Interviewer: The target is a nitrate reductase sequence from Pseudomonadota: MLKTTSRNAGKIEAVRQIKDWTRERFGLDDEVPVMVAEVACGLPGCPPIETIVTFWTAPETRHAFKAFKPATDVTVDDLPPSWMKNAIISDRDDLSCC

The starting nanobody, numbered sequentially along its chain, is: DVQLVESGGGLVNPGGSLRLSCAASGRSISNDIVGWFRQAPGKEREFVVAIIHTGAKYDAVSLEGRFTISRDNAKNTVYLQINSLRPEDTAVYYCASAGRHGSGPSPSEGNFDYWGQGTLVTVSS

Co-folded model of the target and the binder:
Amino acid sequence: MLKTTSRNAGKIEAVRQIKDWTRERFGLDDEVPVMVAEVACGLPGCPPIETIVTFWTAPETRHAFKAFKPATDVTVDDLPPSWMKNAIISDRDDLSCC
Amino acid sequence: DVQLVESGGGLVNPGGSLRLSCAASGRSISNDIVGWFRQAPGKEREFVVAIIHTGAKYDAVSLEGRFTISRDNAKNTVYLQINSLRPEDTAVYYCASAGRHGSGPSPSEGNFDYWGQGTLVTVSS
């Protein structure tokens, strides 16, 4: 009885938390779009689900990083350090698995 | 226990090149931040370069791109290629890794959990 709601809320909260951590880590104001998505990976030896975080500090300046786990398993320690902000600017075409 | 073992240090002529290795055991470093630091005689240990799990790299601007980090996850090993060596590059070079990502404004020793014992590079004058 009554455990279904807490399971659904867990994934929603994980995505919100990752967005919050990302904004805090990289000093992003509210106008910076942040996207969190899970993607499937079919390559041998890779985790089946990876989490990709993307944010745009300018229309042509996309930052991206991955965690090799589902969003519900991501922790604040999975985020790149703040001093890597400019090192993680990447092309969208670079969405390959692990 | 986790160990990082640096190798490849030695005496080299000015203008030469050297490749240092950092072999890890006791944990996989494929998802770690791995960095190189150096400490010249009488000076504080300073950051050289780092690589994160995505392959993104960050280096100290003062080193003019002469230091290149790379990673071979199959060998659980990180390399430092040093080109155009100068006498001021003489130092003990340390490999360091972090399984957690710090939030400080710059790379610092406190962000790294595991350290090697160092390998000496001497550039003759």

How does it sit on the target?

Designer: The predictions don't settle on any placement. Every structure and binding effect here is computed rather than measured. Each step alters the nanobody and is compared with the reference, the best design so far.

Interviewer: Is Y58I, in CDR2, worth pursuing for binding?

Designer: No, it's predicted to bind worse. A branched aliphatic group replaces an aromatic ring, but neither version docks reliably, so contacts can't explain the loss.

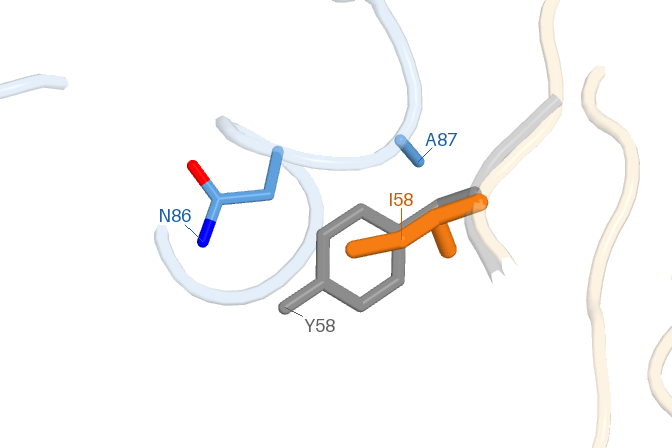
Y58I near target N86 and A87, with the old side chain gray, the new one orange and target residues blue. Dashes in these pictures mark polar contacts in a single prediction; a bond that most other predictions lack is treated as absent in the text.

Interviewer: Consider S106E, in CDR3. Does it raise, lower or preserve binding?

Designer: It preserves predicted binding. The added negative charge leaves the placement unresolved.

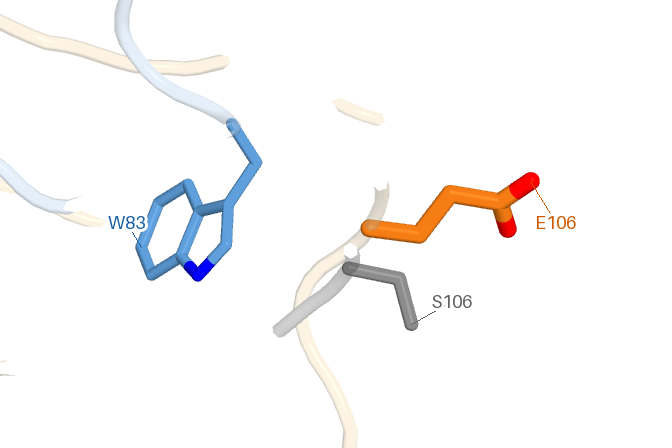
S106E with target W83.

Interviewer: Would I51V in CDR2, together with G102R in CDR3, be preferred over the reference?

Designer: No, neither design is predicted to bind better. Trimming one side chain and adding a long, positive one yields no dependable pose.

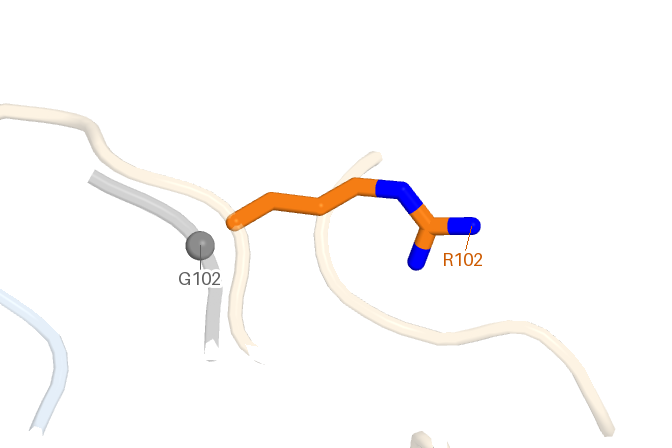
G102R, with no target residue close enough to draw.

Interviewer: Is Y58L a gain or a loss?

Designer: Computationally, a wash, and the docking stays uncertain. Leucine is tolerated where its isomer isoleucine is not, so shape may matter here.

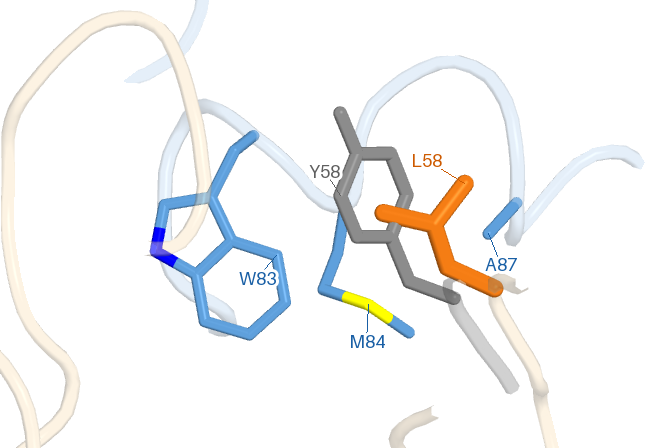
Y58L with target W83, M84 and A87.

Interviewer: Would R100K, in CDR3, bind less well than the reference?

Designer: No, about as well in the prediction. The positive charge remains, and there is still no trustworthy interface.

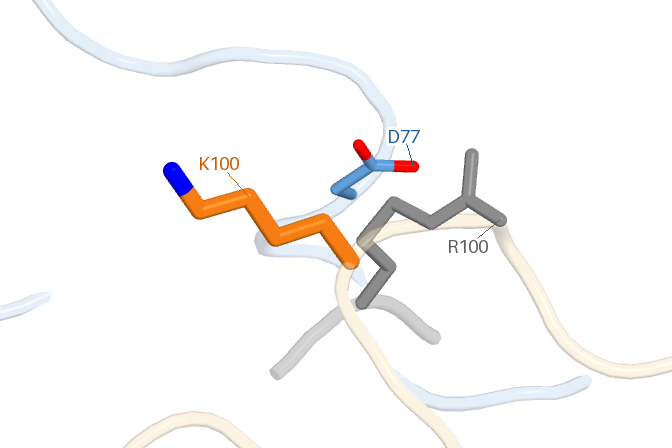
R100K with target D77.

Interviewer: Does P107Q, also in CDR3, make the nanobody stick better?

Designer: No, it makes modelled binding worse. Proline restricts the backbone, so glutamine may loosen the loop, though neither pose is firm enough to tell.

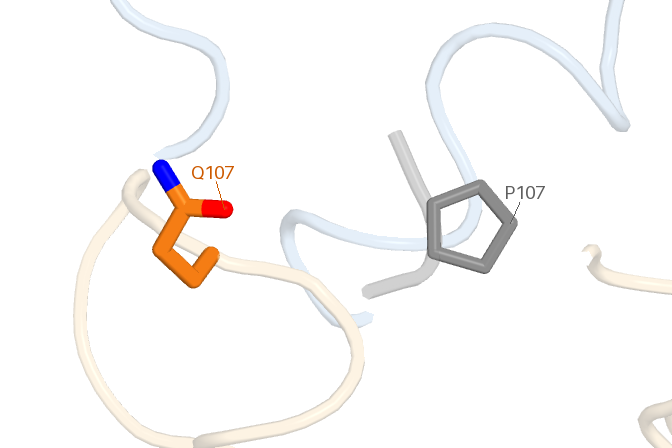
P107Q, with no target residue within drawing range.

Interviewer: Is P105I with P107S worth pursuing?

Designer: No, the pair is expected to bind worse. CDR3 loses both prolines and the placement remains unclear, so I can't divide the blame.

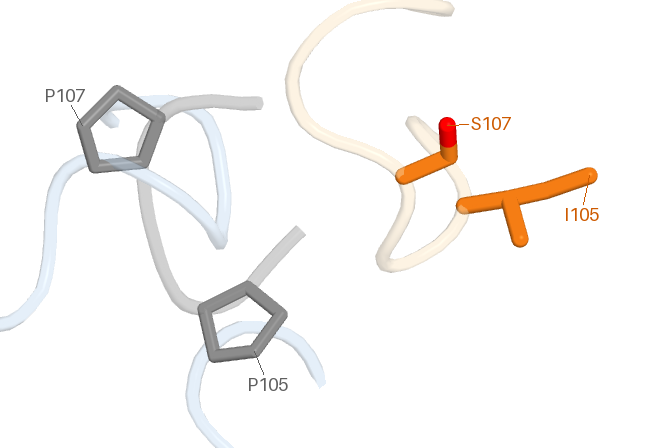
P105I and P107S, with no target residue near enough to show.

Interviewer: Consider G55V in CDR2 with R100K. What happens to binding?

Designer: Predicted binding rises, and this becomes the reference. A defined pose emerges, with nanobody K100 against target D77, an acidic neighbour that suits lysine. Since R100K alone changes little, G55V seems to matter, alone or in combination. Yet V55 has no consistent contact with the target. It might restrain CDR2, as valine is less flexible than glycine, but the contacts don't say.

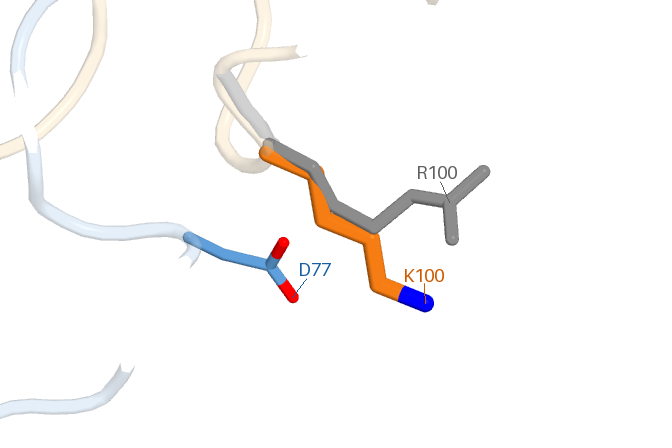
R100K with target D77.

Interviewer: Would P107N be preferred over this reference?

Designer: No, the reference is predicted to bind far better. Its P107 rests against target W83, and with asparagine the defined pose disappears. Proline's ring is a good partner for an aromatic surface, so both packing and loop stiffness may be lost.

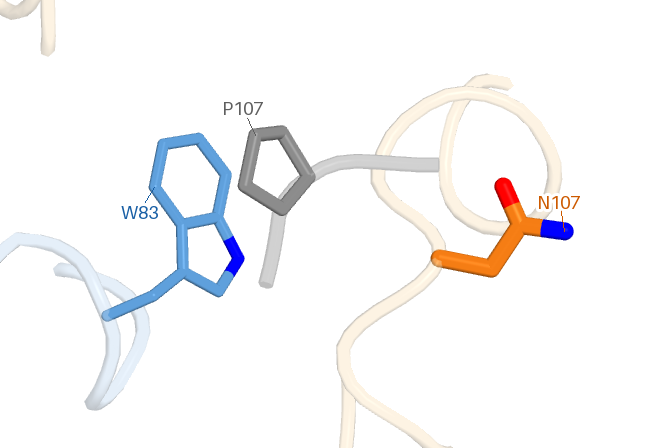
P107N laid onto the earlier pose, with target W83.

Interviewer: Is I52L, in CDR2, a gain or a loss?

Designer: Seemingly neither, by the prediction. Both side chains touch target P80 and M84, as befits nonpolar groups of equal size. Nanobody H53 loses contact with target F65 at no evident cost.

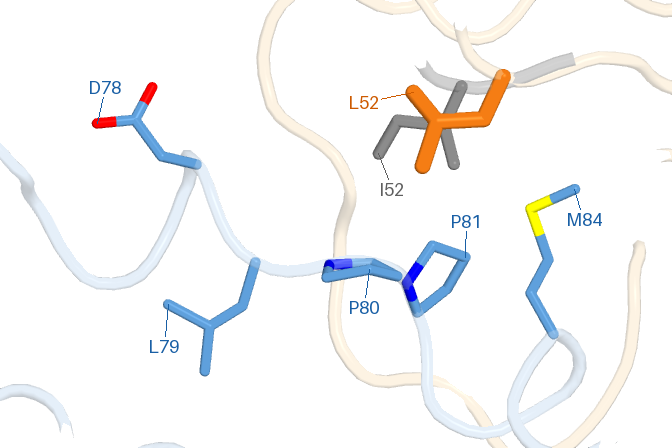
I52L with target D78, L79, P80, P81 and M84.

Interviewer: Would Y58K bind less well than the reference?

Designer: Yes, it's modelled to bind less well. Y58 lies against target W83 and A87, whereas lysine finds no lasting partner, perhaps because charge suits that nonpolar patch poorly. The pose also shifts: nanobody N31, in CDR1, loses its hydrogen bond to the backbone of target F68, and H53 leaves target F65.

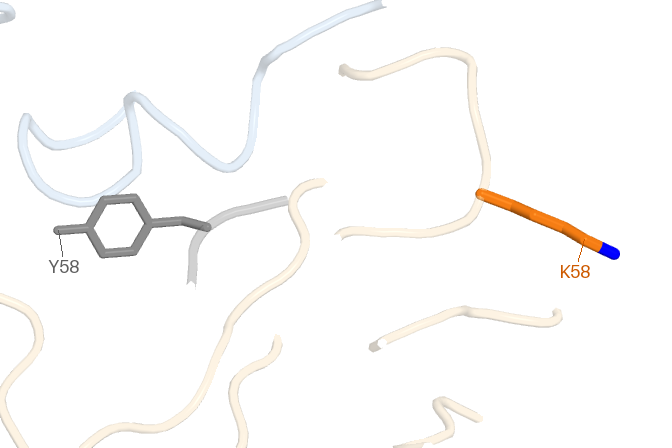
Y58K, with no target residue close enough to draw.

Interviewer: Does P107W make it stick better?

Designer: No, predicted binding becomes far worse. Proline's contact with target W83 is gone, and no reliable pose remains. Polar and aromatic replacements both fare badly, which suggests a need for proline's compact shape or backbone constraint.

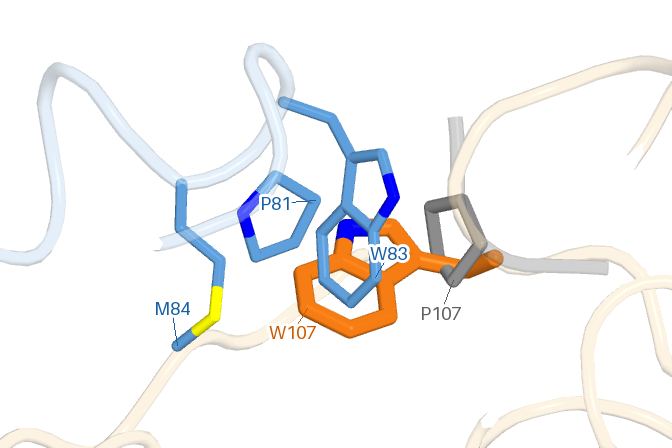
P107W laid onto the earlier pose, with target P81, W83 and M84.

Interviewer: Is G99N with K100R, both in CDR3, worth pursuing?

Designer: Not for binding, which is computed to be about unchanged. Nanobody position 99 only grazes target D77 either way, and arginine lies against D77 as lysine does. The reference keeps G99 and K100.

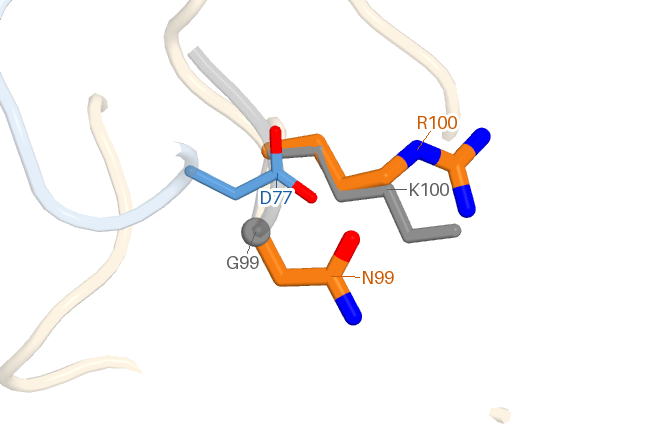
G99N and K100R with target D77.

Interviewer: Consider I52F. Does it raise, lower or preserve binding?

Designer: It raises predicted binding and becomes the reference. Phenylalanine keeps the contacts with target P80 and M84 and also reaches D78 and L79. The broad ring plausibly covers surface that isoleucine and leucine can't. Nanobody N31 gives up its hydrogen bond and packing at target F68 and bonds to target D78 instead, while H53 loses target F65.

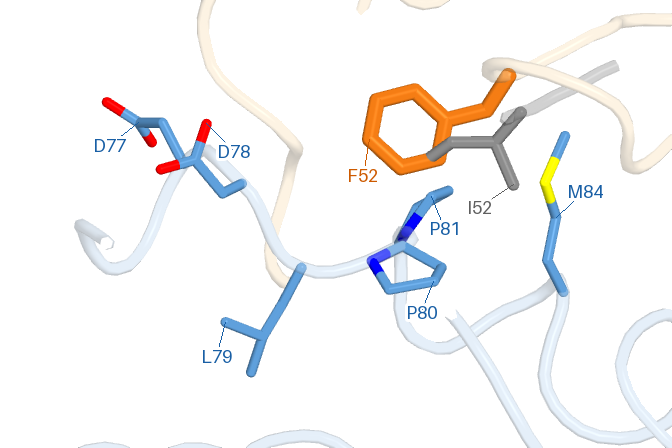
I52F with target D77 through P81 and M84.

Interviewer: Would H101L, in CDR3, be preferred over the reference?

Designer: No, the prediction favors the reference. H101 lies against target D77 and hydrogen-bonds to its backbone. Leucine's side chain can't make such a bond and merely brushes target R25, D77 and P81, which probably explains the loss.

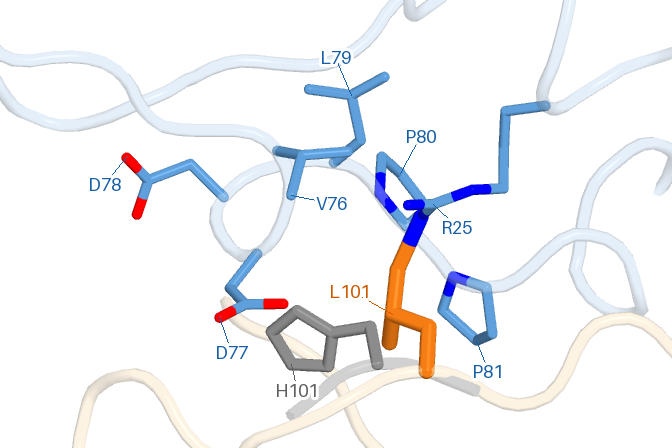
H101L with target R25 and V76 through P81.

Interviewer: Is G104I, in CDR3, a gain or a loss?

Designer: A wash, as modelled. This position's backbone hydrogen bond moves from target S82 to W83. The backbone of nanobody G102 gains bonds to target R25 and D77, but K100 loses its packing on D77. The changes seem to cancel, and G104 stays.

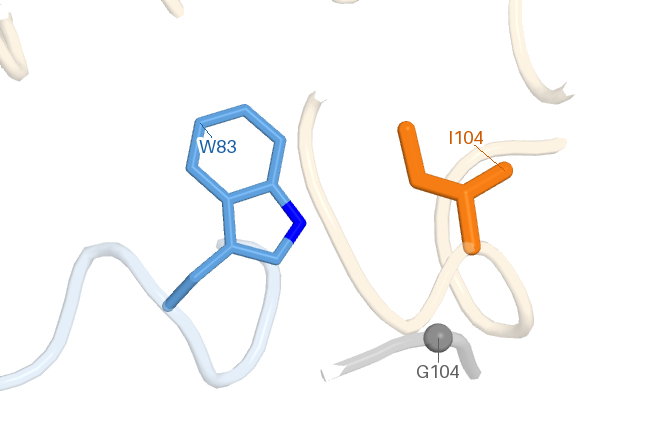
G104I with target W83.

Interviewer: Would H53S, in CDR2, bind less well than the reference?

Designer: Yes, that's the prediction. Histidine's ring sits against target F68, and serine exchanges that for a hydrogen bond to the backbone of target K66. The bonds from nanobody N31 to target D78 and from nanobody G104 to target S82 also go. The new bond apparently can't repay those losses.

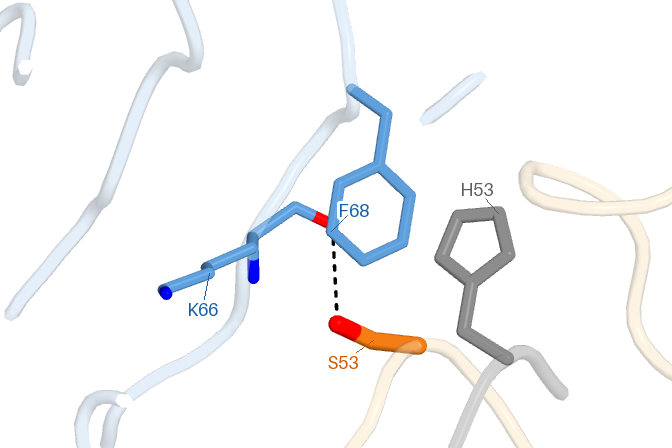
H53S with target K66 and F68.

Interviewer: Does G102L make it stick better?

Designer: No, computed binding gets worse. Glycine skims target P81 and S82, while leucine skims R25 and V76. Such faint contacts explain little, though the extra bulk evidently finds no snug fit.

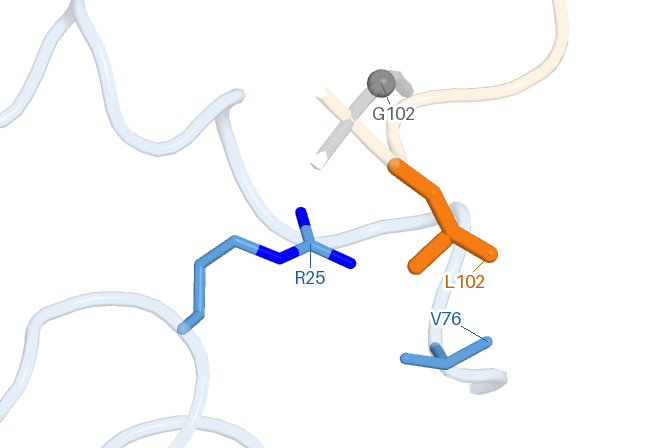
G102L with target R25 and V76.

Interviewer: Is K100S worth pursuing?

Designer: Yes, it's predicted to bind better and becomes the reference. Lysine leans on target D77, whereas serine hydrogen-bonds to the backbone of D77 and L79. A short hydroxyl side chain seems to suit this stretch better than a long, positive one, despite the nearby acids. Nanobody N31 gains a bond to the backbone of target D77, and H101 gains packing on target V76. H101 loses its own backbone bond to D77, however, and G104 loses its bond to target S82.

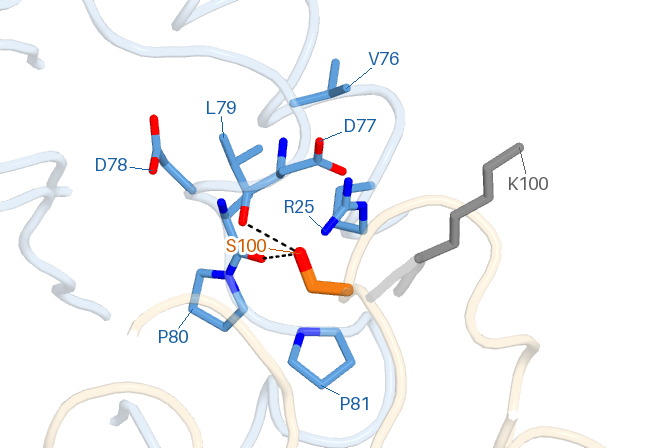
K100S with target R25 and V76 through P81.

Interviewer: Which design comes out best overall?

Designer: The one carrying I52F, G55V and R100S relative to the start: DVQLVESGGGLVNPGGSLRLSCAASGRSISNDIVGWFRQAPGKEREFVVAIFHTVAKYDAVSLEGRFTISRDNAKNTVYLQINSLRPEDTAVYYCASAGSHGSGPSPSEGNFDYWGQGTLVTVSS

Its predicted binding is far better than the starting design's, and its modelled interface is well defined.

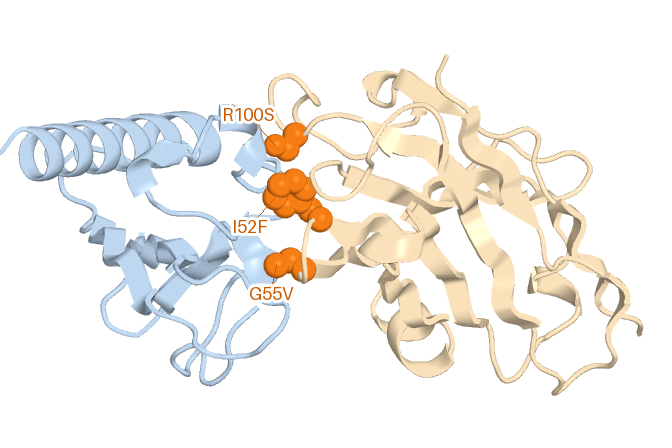
The whole final complex, with the target pale blue, the nanobody pale orange and side chains that differ from the start as orange spheres.

Interviewer: What does this target want from a binder?

Designer: The predictions favor nonpolar cover for the target's loop from L79 to M84. Nanobody F52 spreads an aromatic ring over D78 to P81 and M84. Target W83 is surrounded by nanobody I33, A50, K57, P107 and F112, and V55 now meets target A87 and I88.

Beside that patch, they favor neutral hydrogen-bonding side chains. Nanobody S100 engages the backbone of target D77 and L79, N31 bonds to target D77 and D78, and H101 packs against target V76 and D77. At nanobody position 53 they favor histidine, which contacts target F68 and bonds to the backbone of K66.

On the nanobody, they argue against leucine at 101 or 102, serine at 53, lysine or isoleucine at 58 and, above all, replacing the proline at 107.